# Designing an antibody against a DUF2849 domain-containing protein

Target, from Pseudomonadota bacterium: MVPEEIPMARMVITGNRLHDGAVVWRDPDGNWSRDIADAAIYLTGGQLAKDLDAGRLEEASGLIIGVYEVEVESRDSHVAPARLRERIRAGGPTILFA

Starting Fv, with heavy (HC) and light (LC) chains each numbered sequentially: VH: EVQLVESGGGLVQPGGSLRLSCAASGFTVSNYGMHWVRQAPGKGLEWVAYISLFLEIISYADSVKGRFTISADTSKNTAYLQMNSLRAEDTAVYYCARDKHDGVVTLRRGLAYWGQGTLVTVSS VL: DIQMTQSPSSLSASVGDRVTITCRASQSVSNRVAWYQQKPGKAPKLLIYSTSRLYSGVPSRFSGSRSGTDFTLTISSLQPEDFATYYCQQSDSKYPPTFGQGTKVEIK

In silico complex, binder last:
Amino acid sequence: MVPEEIPMARMVITGNRLHDGAVVWRDPDGNWSRDIADAAIYLTGGQLAKDLDAGRLEEASGLIIGVYEVEVESRDSHVAPARLRERIRAGGPTILFA
Amino acid sequence: EVQLVESGGGLVQPGGSLRLSCAASGFTVSNYGMHWVRQAPGKGLEWVAYISLFLEIISYADSVKGRFTISADTSKNTAYLQMNSLRAEDTAVYYCARDKHDGVVTLRRGLAYWGQGTLVTVSS
Amino acid sequence: DIQMTQSPSSLSASVGDRVTITCRASQSVSNRVAWYQQKPGKAPKLLIYSTSRLYSGVPSRFSGSRSGTDFTLTISSLQPEDFATYYCQQSDSKYPPTFGQGTKVEIK
Repeated sequence: MVPEEIPMARMVITGNRLHDGAVVWRDPDGNWSRDIADAAIYLTGGQLAKDLDAGRLEEASGLIIGVYEVEVESRDSHVAPARLRERIRAGGPTILFA
Repeated sequence: EVQLVESGGGLVQPGGSLRLSCAASGFTVSNYGMHWVRQAPGKGLEWVAYISLFLEIISYADSVKGRFTISADTSKNTAYLQMNSLRAEDTAVYYCARDKHDGVVTLRRGLAYWGQGTLVTVSS
Repeated sequence: DIQMTQSPSSLSASVGDRVTITCRASQSVSNRVAWYQQKPGKAPKLLIYSTSRLYSGVPSRFSGSRSGTDFTLTISSLQPEDFATYYCQQSDSKYPPTFGQGTKVEIK
């Protein structure tokens, strides 16, 4: 039997609001917050997959676009995206051409 | 069913040490945020410490930094609070508590599960 | 650090009364404010989280709201089981969590 679970990174679900393009994070209740500290952090790939599917249904309705998972890590006692691209997207150091 | 049971309280002299335990059942402590909250007799609630092994985060109230250490033992499904250099103002009922959500970890959105508390008295 | 100042410190009310309790944060905080009920000799119980969200199993007569740095718990029609002490707690990720000092609701 092939194991269903590979060691899972700490993951959150993100997207952008259609109306203003704001970066948002899916919370445990299925709402979208501008604060990554509100994000649900998934314990299992099964639960992540279920909530990704739910978020993608919201893409179809046009409220949130670009729904996907992002790996997070602990930084200075706070949760932040593990990859630089995602930290910049989440509101890291200001980049003047944005 | 989620349950939290504190133990290890008692009478201790100023400058002494005590270790509190929070035995958990119905969930795995390494997967959730665990808190200690204390309440001095006749007073309000004061947050003391937080640990999340899953997120690799530990945090303390300023009043206890350097004296208290929060930890967890996954093999015993138990969180601990090591209290050193105890002072009279540390006298309180100590509660352990868990964040509210199953299946996910969330950053400090409410303490839904509490133990019964254990009394620590620091007195000469 | 954030100080949460509750008012009033105590109040007397009758069954059926509308009760409001306010917590003022000493500076701007996120919407991560919770409300707890505690009866003598018992652990606190979560009522409201994220400012206005009702915790599972909590009666709908409880509600929470915010205006600026003021957070409010409302009990629309006080019941006999609601006589207790109530605490707010902020848990903004930028600060250590802090509780208000509590509000005791007593029968008139």

All structures and binding effects here are computed predictions, not experimental measurements.

## HC Asn31Asp and Ile57Arg

Problem: How do new charges in CDR-H1 and CDR-H2 fare?

Solution: They are predicted to be very damaging. Originally, HC Asn31 touches target Leu43 and HC Ile57 touches target Ser77. The candidate has no reliable modelled placement, so its contacts cannot be read. The starting design remains the current lead.

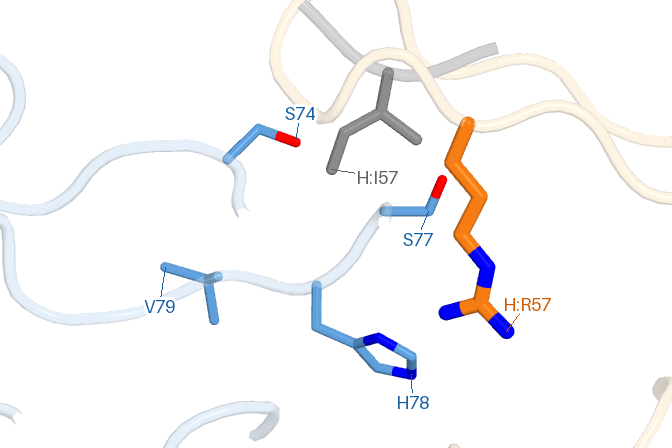
HC Ile57Arg near target Ser74, Ser77, His78 and Val79, with the old side chain gray, the new one orange and target residues blue. Only one of the repeated predictions is pictured each time, with dashes for its possible hydrogen bonds; only those that persist from model to model count as bonds in the text.

## HC Val105Leu and LC Ser93Asn

Problem: What do slightly larger residues do in CDR-H3 and CDR-L3?

Solution: Predicted affinity decreases sharply. In the current lead, HC Val105 pairs backbones with target Ile41 and touches Leu43, while LC Ser93 makes a backbone hydrogen bond to target His78. This candidate also lacks a trustworthy placement, leaving the cause unclear.

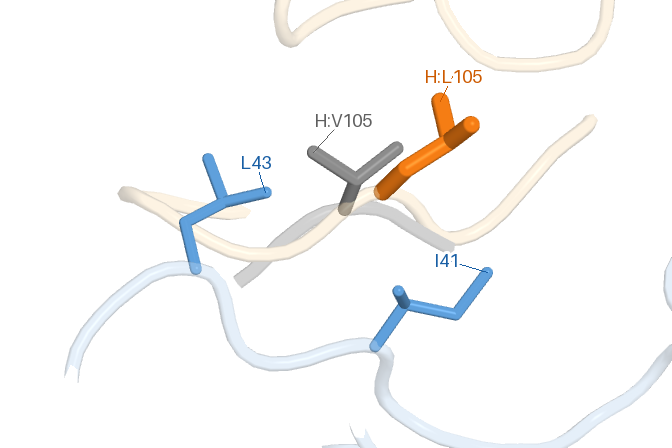
HC Val105Leu beside target Ile41 and Leu43.

## HC Thr28Ser and His101Tyr

Problem: What follows from trimming CDR-H1 and placing tyrosine in CDR-H3?

Solution: The pair is predicted to be helpful and becomes the current lead. HC Tyr101 keeps histidine's contact with target Pro28 and also reaches Asp29, forming a hydrogen bond. That reach may explain the gain, since HC position 28 has no stable contact either way, but neither substitution is tested alone.

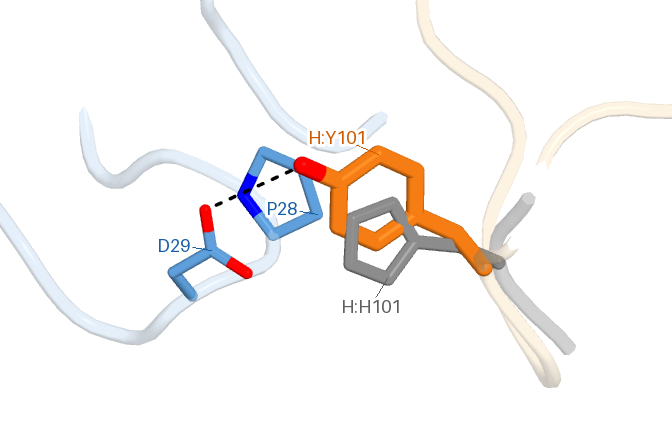
HC His101Tyr beside target Pro28 and Asp29.

## HC Tyr32Leu, Glu56Asp and Gly103Gln

Problem: What happens when every heavy-chain CDR changes?

Solution: The candidate outperforms in silico and becomes the current lead. HC Leu32 preserves contact with target Leu43. The shorter HC Asp56 gives up a salt bridge to target Arg10. HC Gln103 trades glycine's backbone bond with target Leu43 for contact with helical Gln47. These mixed changes do not clearly explain the gain.

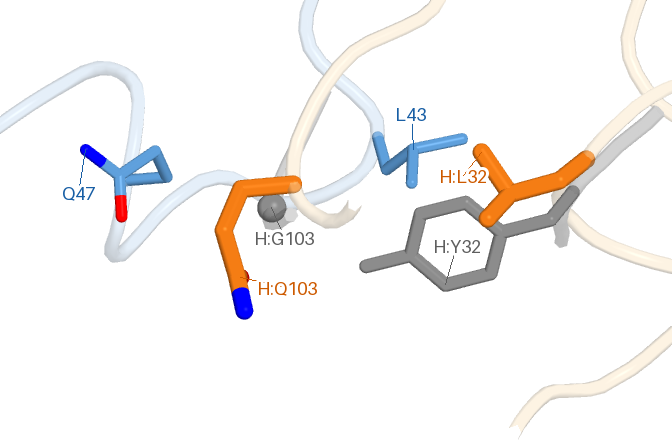
HC Gly103Gln and Tyr32Leu near target Leu43 and Gln47.

## HC Gln103Trp and Val105Tyr

Problem: How do large aromatics fare in CDR-H3?

Solution: They are expected to hurt badly. HC Trp103 adds target Tyr42 to its Gln47 contact. HC Tyr105 keeps the backbone bond to target Ile41 but leans against that residue instead of Leu43. Both this and the earlier leucine candidate suggest that the site prefers compact valine.

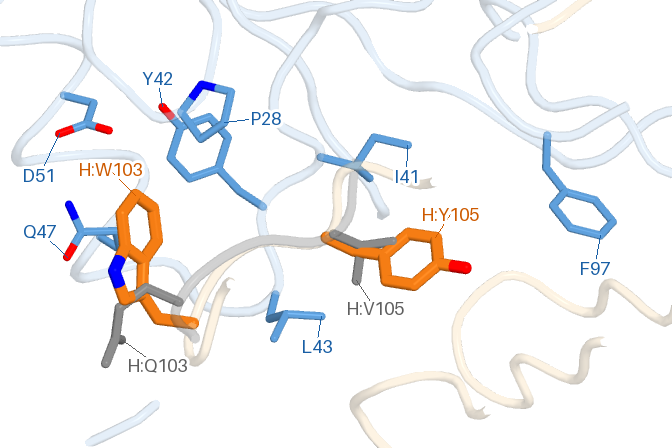
HC Val105Tyr and Gln103Trp near target Ile41, Tyr42, Leu43 and Gln47.

## HC Tyr50Phe and Tyr101Thr

Problem: What does replacing tyrosines in CDR-H2 and CDR-H3 do?

Solution: Predicted affinity decreases. Without its hydroxyl, HC position 50 no longer rests against target Phe97 and Ala98. The short HC Thr101 keeps target Pro28 but loses the hydrogen bond to Asp29. Either loss could contribute.

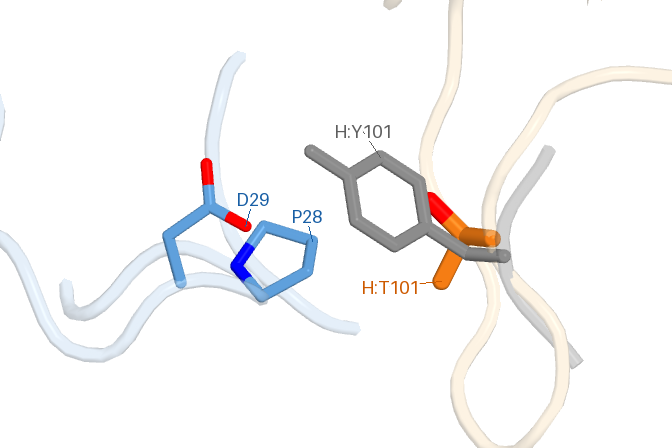
HC Tyr101Thr beside target Pro28 and Asp29.

## HC Asp56Asn and Ser59Arg

Problem: How does a more positive CDR-H2 behave?

Solution: It is predicted to be tolerated, with no clear gain, so the current lead stays. HC position 56 remains peripheral. HC Arg59 exchanges serine's hydrogen bond to the target Phe97 backbone for contacts with Ser77, Leu96 and Ala98, perhaps an even trade.

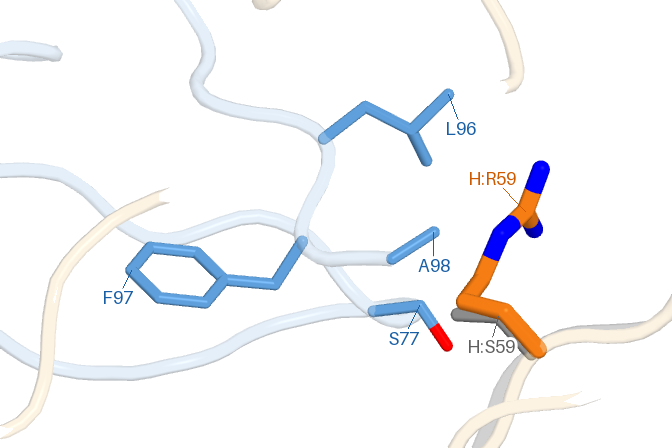
HC Ser59Arg near target Ser77, Leu96, Phe97 and Ala98.

## HC Asn31Ser and Tyr101Asp

Problem: What comes of a smaller CDR-H1 residue and an acid in CDR-H3?

Solution: The pair is predicted to be advantageous and becomes the current lead. HC Ser31 still touches target Leu43. HC Asp101 keeps target Pro28, but its negative charge sits near Asp29, where tyrosine made a hydrogen bond. Meanwhile, HC Arg109 gains a salt bridge to target Asp29, possibly offsetting the repulsion. Contacts alone do not account for the improvement.

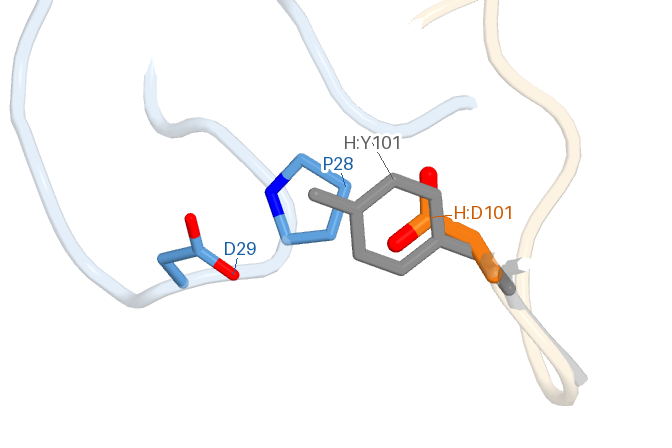
HC Tyr101Asp beside target Pro28 and Asp29.

## HC Ser59Gly, HC Leu107Phe and LC Pro96Arg

Problem: What does reshaping CDR-H2, CDR-H3 and CDR-L3 achieve?

Solution: The candidate underperforms in silico. HC Phe107 extends leucine's contact with target Phe97 to Ala37, Ile95 and Leu96. However, HC Gly59 loses hydrogen bonds to target Ser77 and Phe97, and LC Arg96 only grazes target Leu96, where proline sat closely. The losses may outweigh the extra hydrophobic contact.

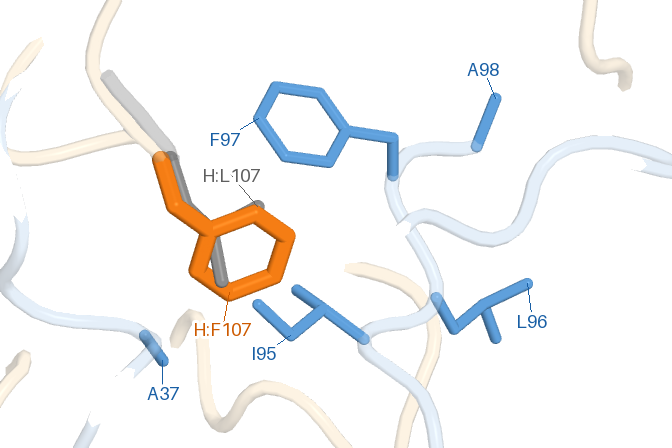
HC Leu107Phe near target Ala37, Ile95, Leu96 and Phe97.

## HC Phe54Tyr, Asp101His and Gln103Phe

Problem: How do these ring-bearing substitutions in CDR-H2 and CDR-H3 fare?

Solution: They are predicted to be very harmful. HC Tyr54 adds a hydrogen bond to the target Tyr42 backbone, HC His101 bonds to target Asp29, and HC Phe103 meets target Gln47 more closely. These local gains do not explain the large drop.

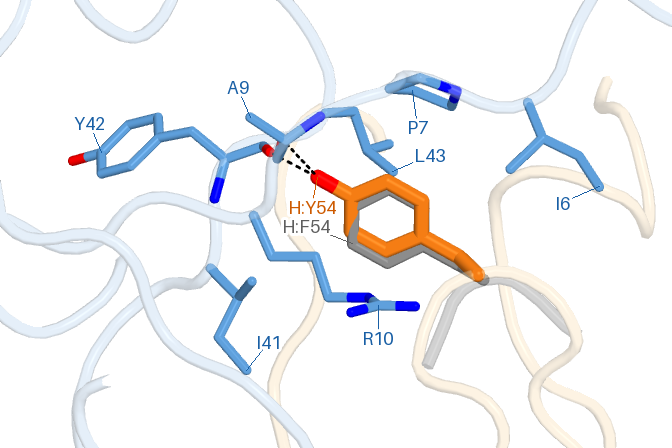
HC Phe54Tyr near target Arg10, Ile41, Tyr42 and Leu43.

## HC Asp101His and LC Val33Leu

Problem: What does restoring histidine do alongside a CDR-L1 substitution?

Solution: The pair is expected to hurt. HC His101 keeps target Pro28 and removes the like-charge pairing with Asp29, while LC position 33 stays out of steady contact. Relieving an apparent repulsion evidently does not guarantee improvement, though the LC substitution could act indirectly.

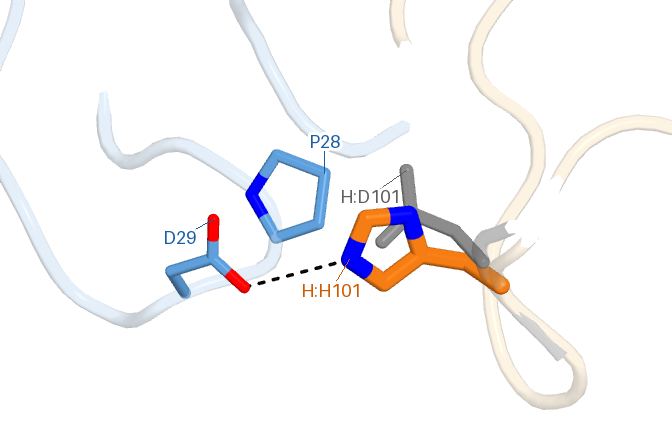
HC Asp101His beside target Pro28 and Asp29.

## HC Leu55Phe, HC Asp101Thr and LC Ser93Ala

Problem: What follows from enlarging a CDR-H2 residue while shrinking others?

Solution: Predicted affinity decreases steeply, and the binder shifts position. HC Phe55 loses leucine's contacts with target Arg10 and Phe97 and its backbone bond to Ser74. HC Thr101 leaves target Pro28, and LC Ala93 no longer pairs backbones with target Leu96. The shift may underlie these scattered losses.

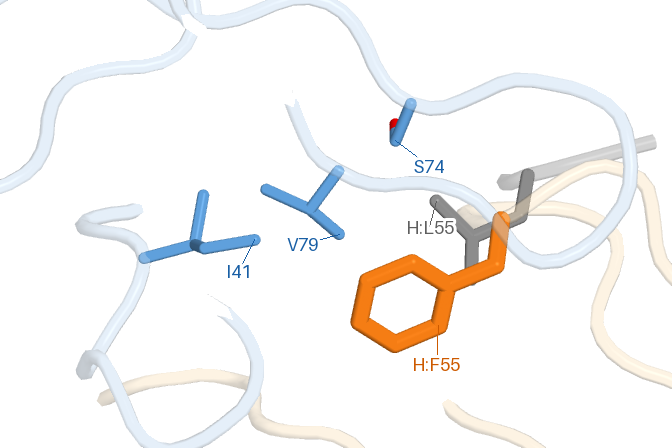
HC Leu55Phe near target Ile41, Ser74 and Val79, with the old binder overlaid on the new pose.

## HC Ser31Gly, HC Arg109His and LC Arg32Lys

Problem: How do replacements for serine and arginine in CDR-H1, CDR-H3 and CDR-L1 fare?

Solution: The candidate is predicted to be severely damaging. HC Gly31 only brushes target Leu43. HC His109 loses the salt bridge to target Asp29, and LC Lys32 bridges to target Asp38 but no longer Asp35. Arginine's broad, charged tip probably suits these acidic residues better.

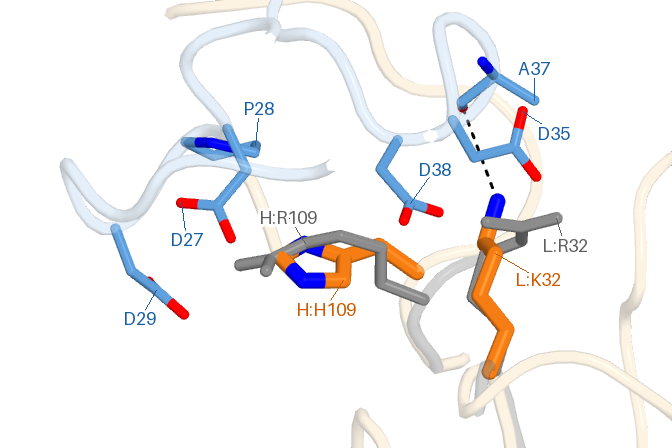
LC Arg32Lys and HC Arg109His near target Pro28, Asp29, Asp35 and Asp38.

## HC Phe54Ser, HC Arg108Trp and LC Arg53Met

Problem: What do a polar CDR-H2 residue and hydrophobic CDR-H3 and CDR-L2 residues bring?

Solution: They underperform badly in silico. HC Ser54 keeps its backbone bond to target Arg10 but loses the ring's contact there. HC Trp108 drops the hydrogen bond to target Ala98, and LC Met53 cannot form arginine's salt bridges to target Asp27 and Asp29. Each loss plausibly contributes.

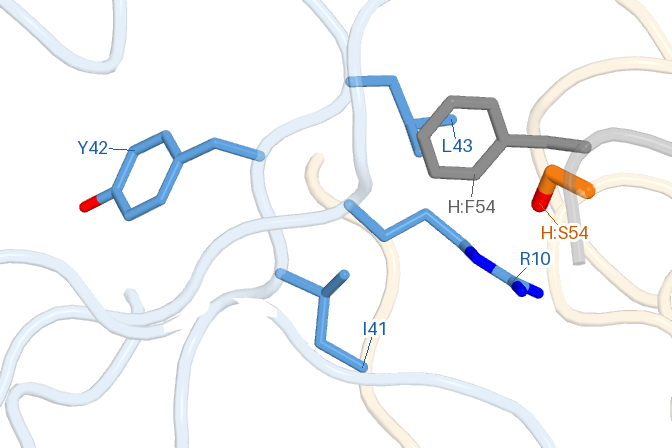
HC Phe54Ser near target Arg10, Ile41, Tyr42 and Leu43.

## HC Gly110Ser and LC Lys94Arg

Problem: What do modest CDR-H3 and CDR-L3 substitutions change?

Solution: They are predicted to be harmless but offer no gain, so the current lead stays. HC position 110 makes no lasting contact, and LC position 94 loses only a faint one with target Leu96. HC Trp47 and Tyr50 also disengage from target Ala98, suggesting that this contact is dispensable.

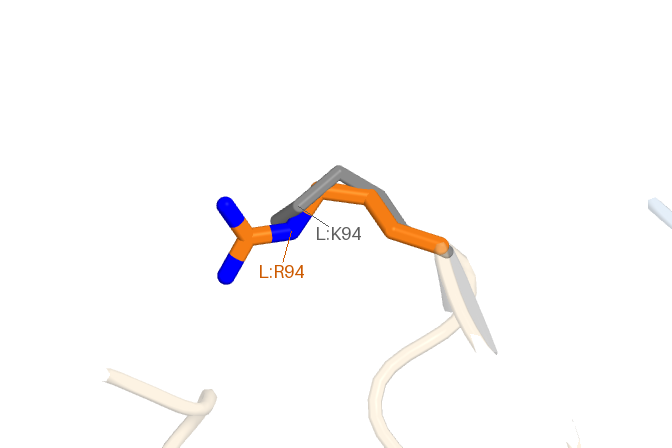
LC Lys94Arg, with no target residue close enough to draw.

## HC Ser31Leu and LC Ser30Gly

Problem: What happens when serines in CDR-H1 and CDR-L1 are replaced?

Solution: Predicted affinity decreases greatly. HC Leu31 touches target Leu43 just as serine does, and LC Gly30 loses only a glancing contact with target Asp35. These small differences leave the drop unexplained.

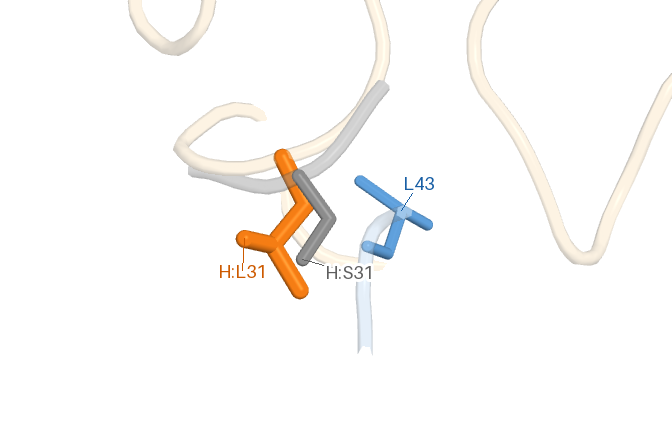
HC Ser31Leu beside target Leu43.

## The resulting design

The best design carries HC Thr28Ser, Asn31Ser, Tyr32Leu, Glu56Asp, His101Asp and Gly103Gln, with the LC unchanged. It far outperforms the start in silico, and its interface is modelled with confidence.

Final sequence: VH: EVQLVESGGGLVQPGGSLRLSCAASGFSVSSLGMHWVRQAPGKGLEWVAYISLFLDIISYADSVKGRFTISADTSKNTAYLQMNSLRAEDTAVYYCARDKDDQVVTLRRGLAYWGQGTLVTVSS VL: DIQMTQSPSSLSASVGDRVTITCRASQSVSNRVAWYQQKPGKAPKLLIYSTSRLYSGVPSRFSGSRSGTDFTLTISSLQPEDFATYYCQQSDSKYPPTFGQGTKVEIK

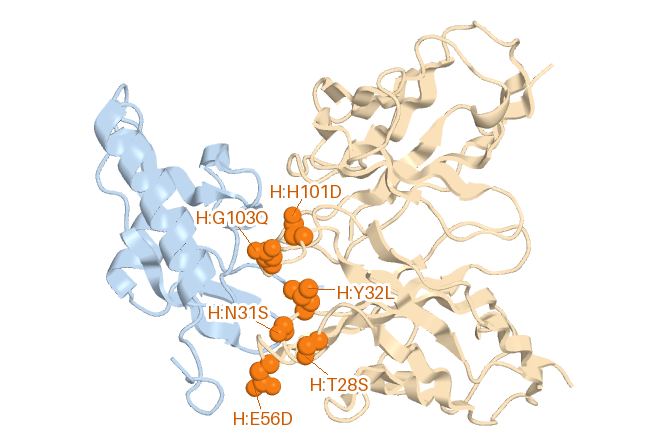
The whole final complex, with the target pale blue, the binder pale orange and side chains that differ from the start as orange spheres.

## What the predictions favor

Because substitutions come in groups, individual preferences are inferences. The clearest is for positive charge facing the target's acids: LC Arg53 at Asp27 and Asp29, HC Arg109 at Asp29, and LC Arg32 at Asp35 and Asp38.

Around target Arg10, Ile41 and Leu43, the predictions favor hydrophobic side chains of particular sizes, namely HC Phe54, Leu55 and Val105, with HC Ser31 and Leu32 alongside. At target Ile95 through Ala98, they favor retaining HC Leu107 and LC Pro96 for nonpolar contact, and HC Arg108 and LC Ser93 for hydrogen bonds to the backbone. Beside target Pro28, HC position 101 does best with aspartate or tyrosine, while HC positions 56 and 110 appear forgiving.

The predictions argue against removing the interface arginines, enlarging HC Leu55 or Val105, or placing aromatics at HC position 103. Added contacts alone are a poor guide, as several candidates gain them and still lose predicted affinity.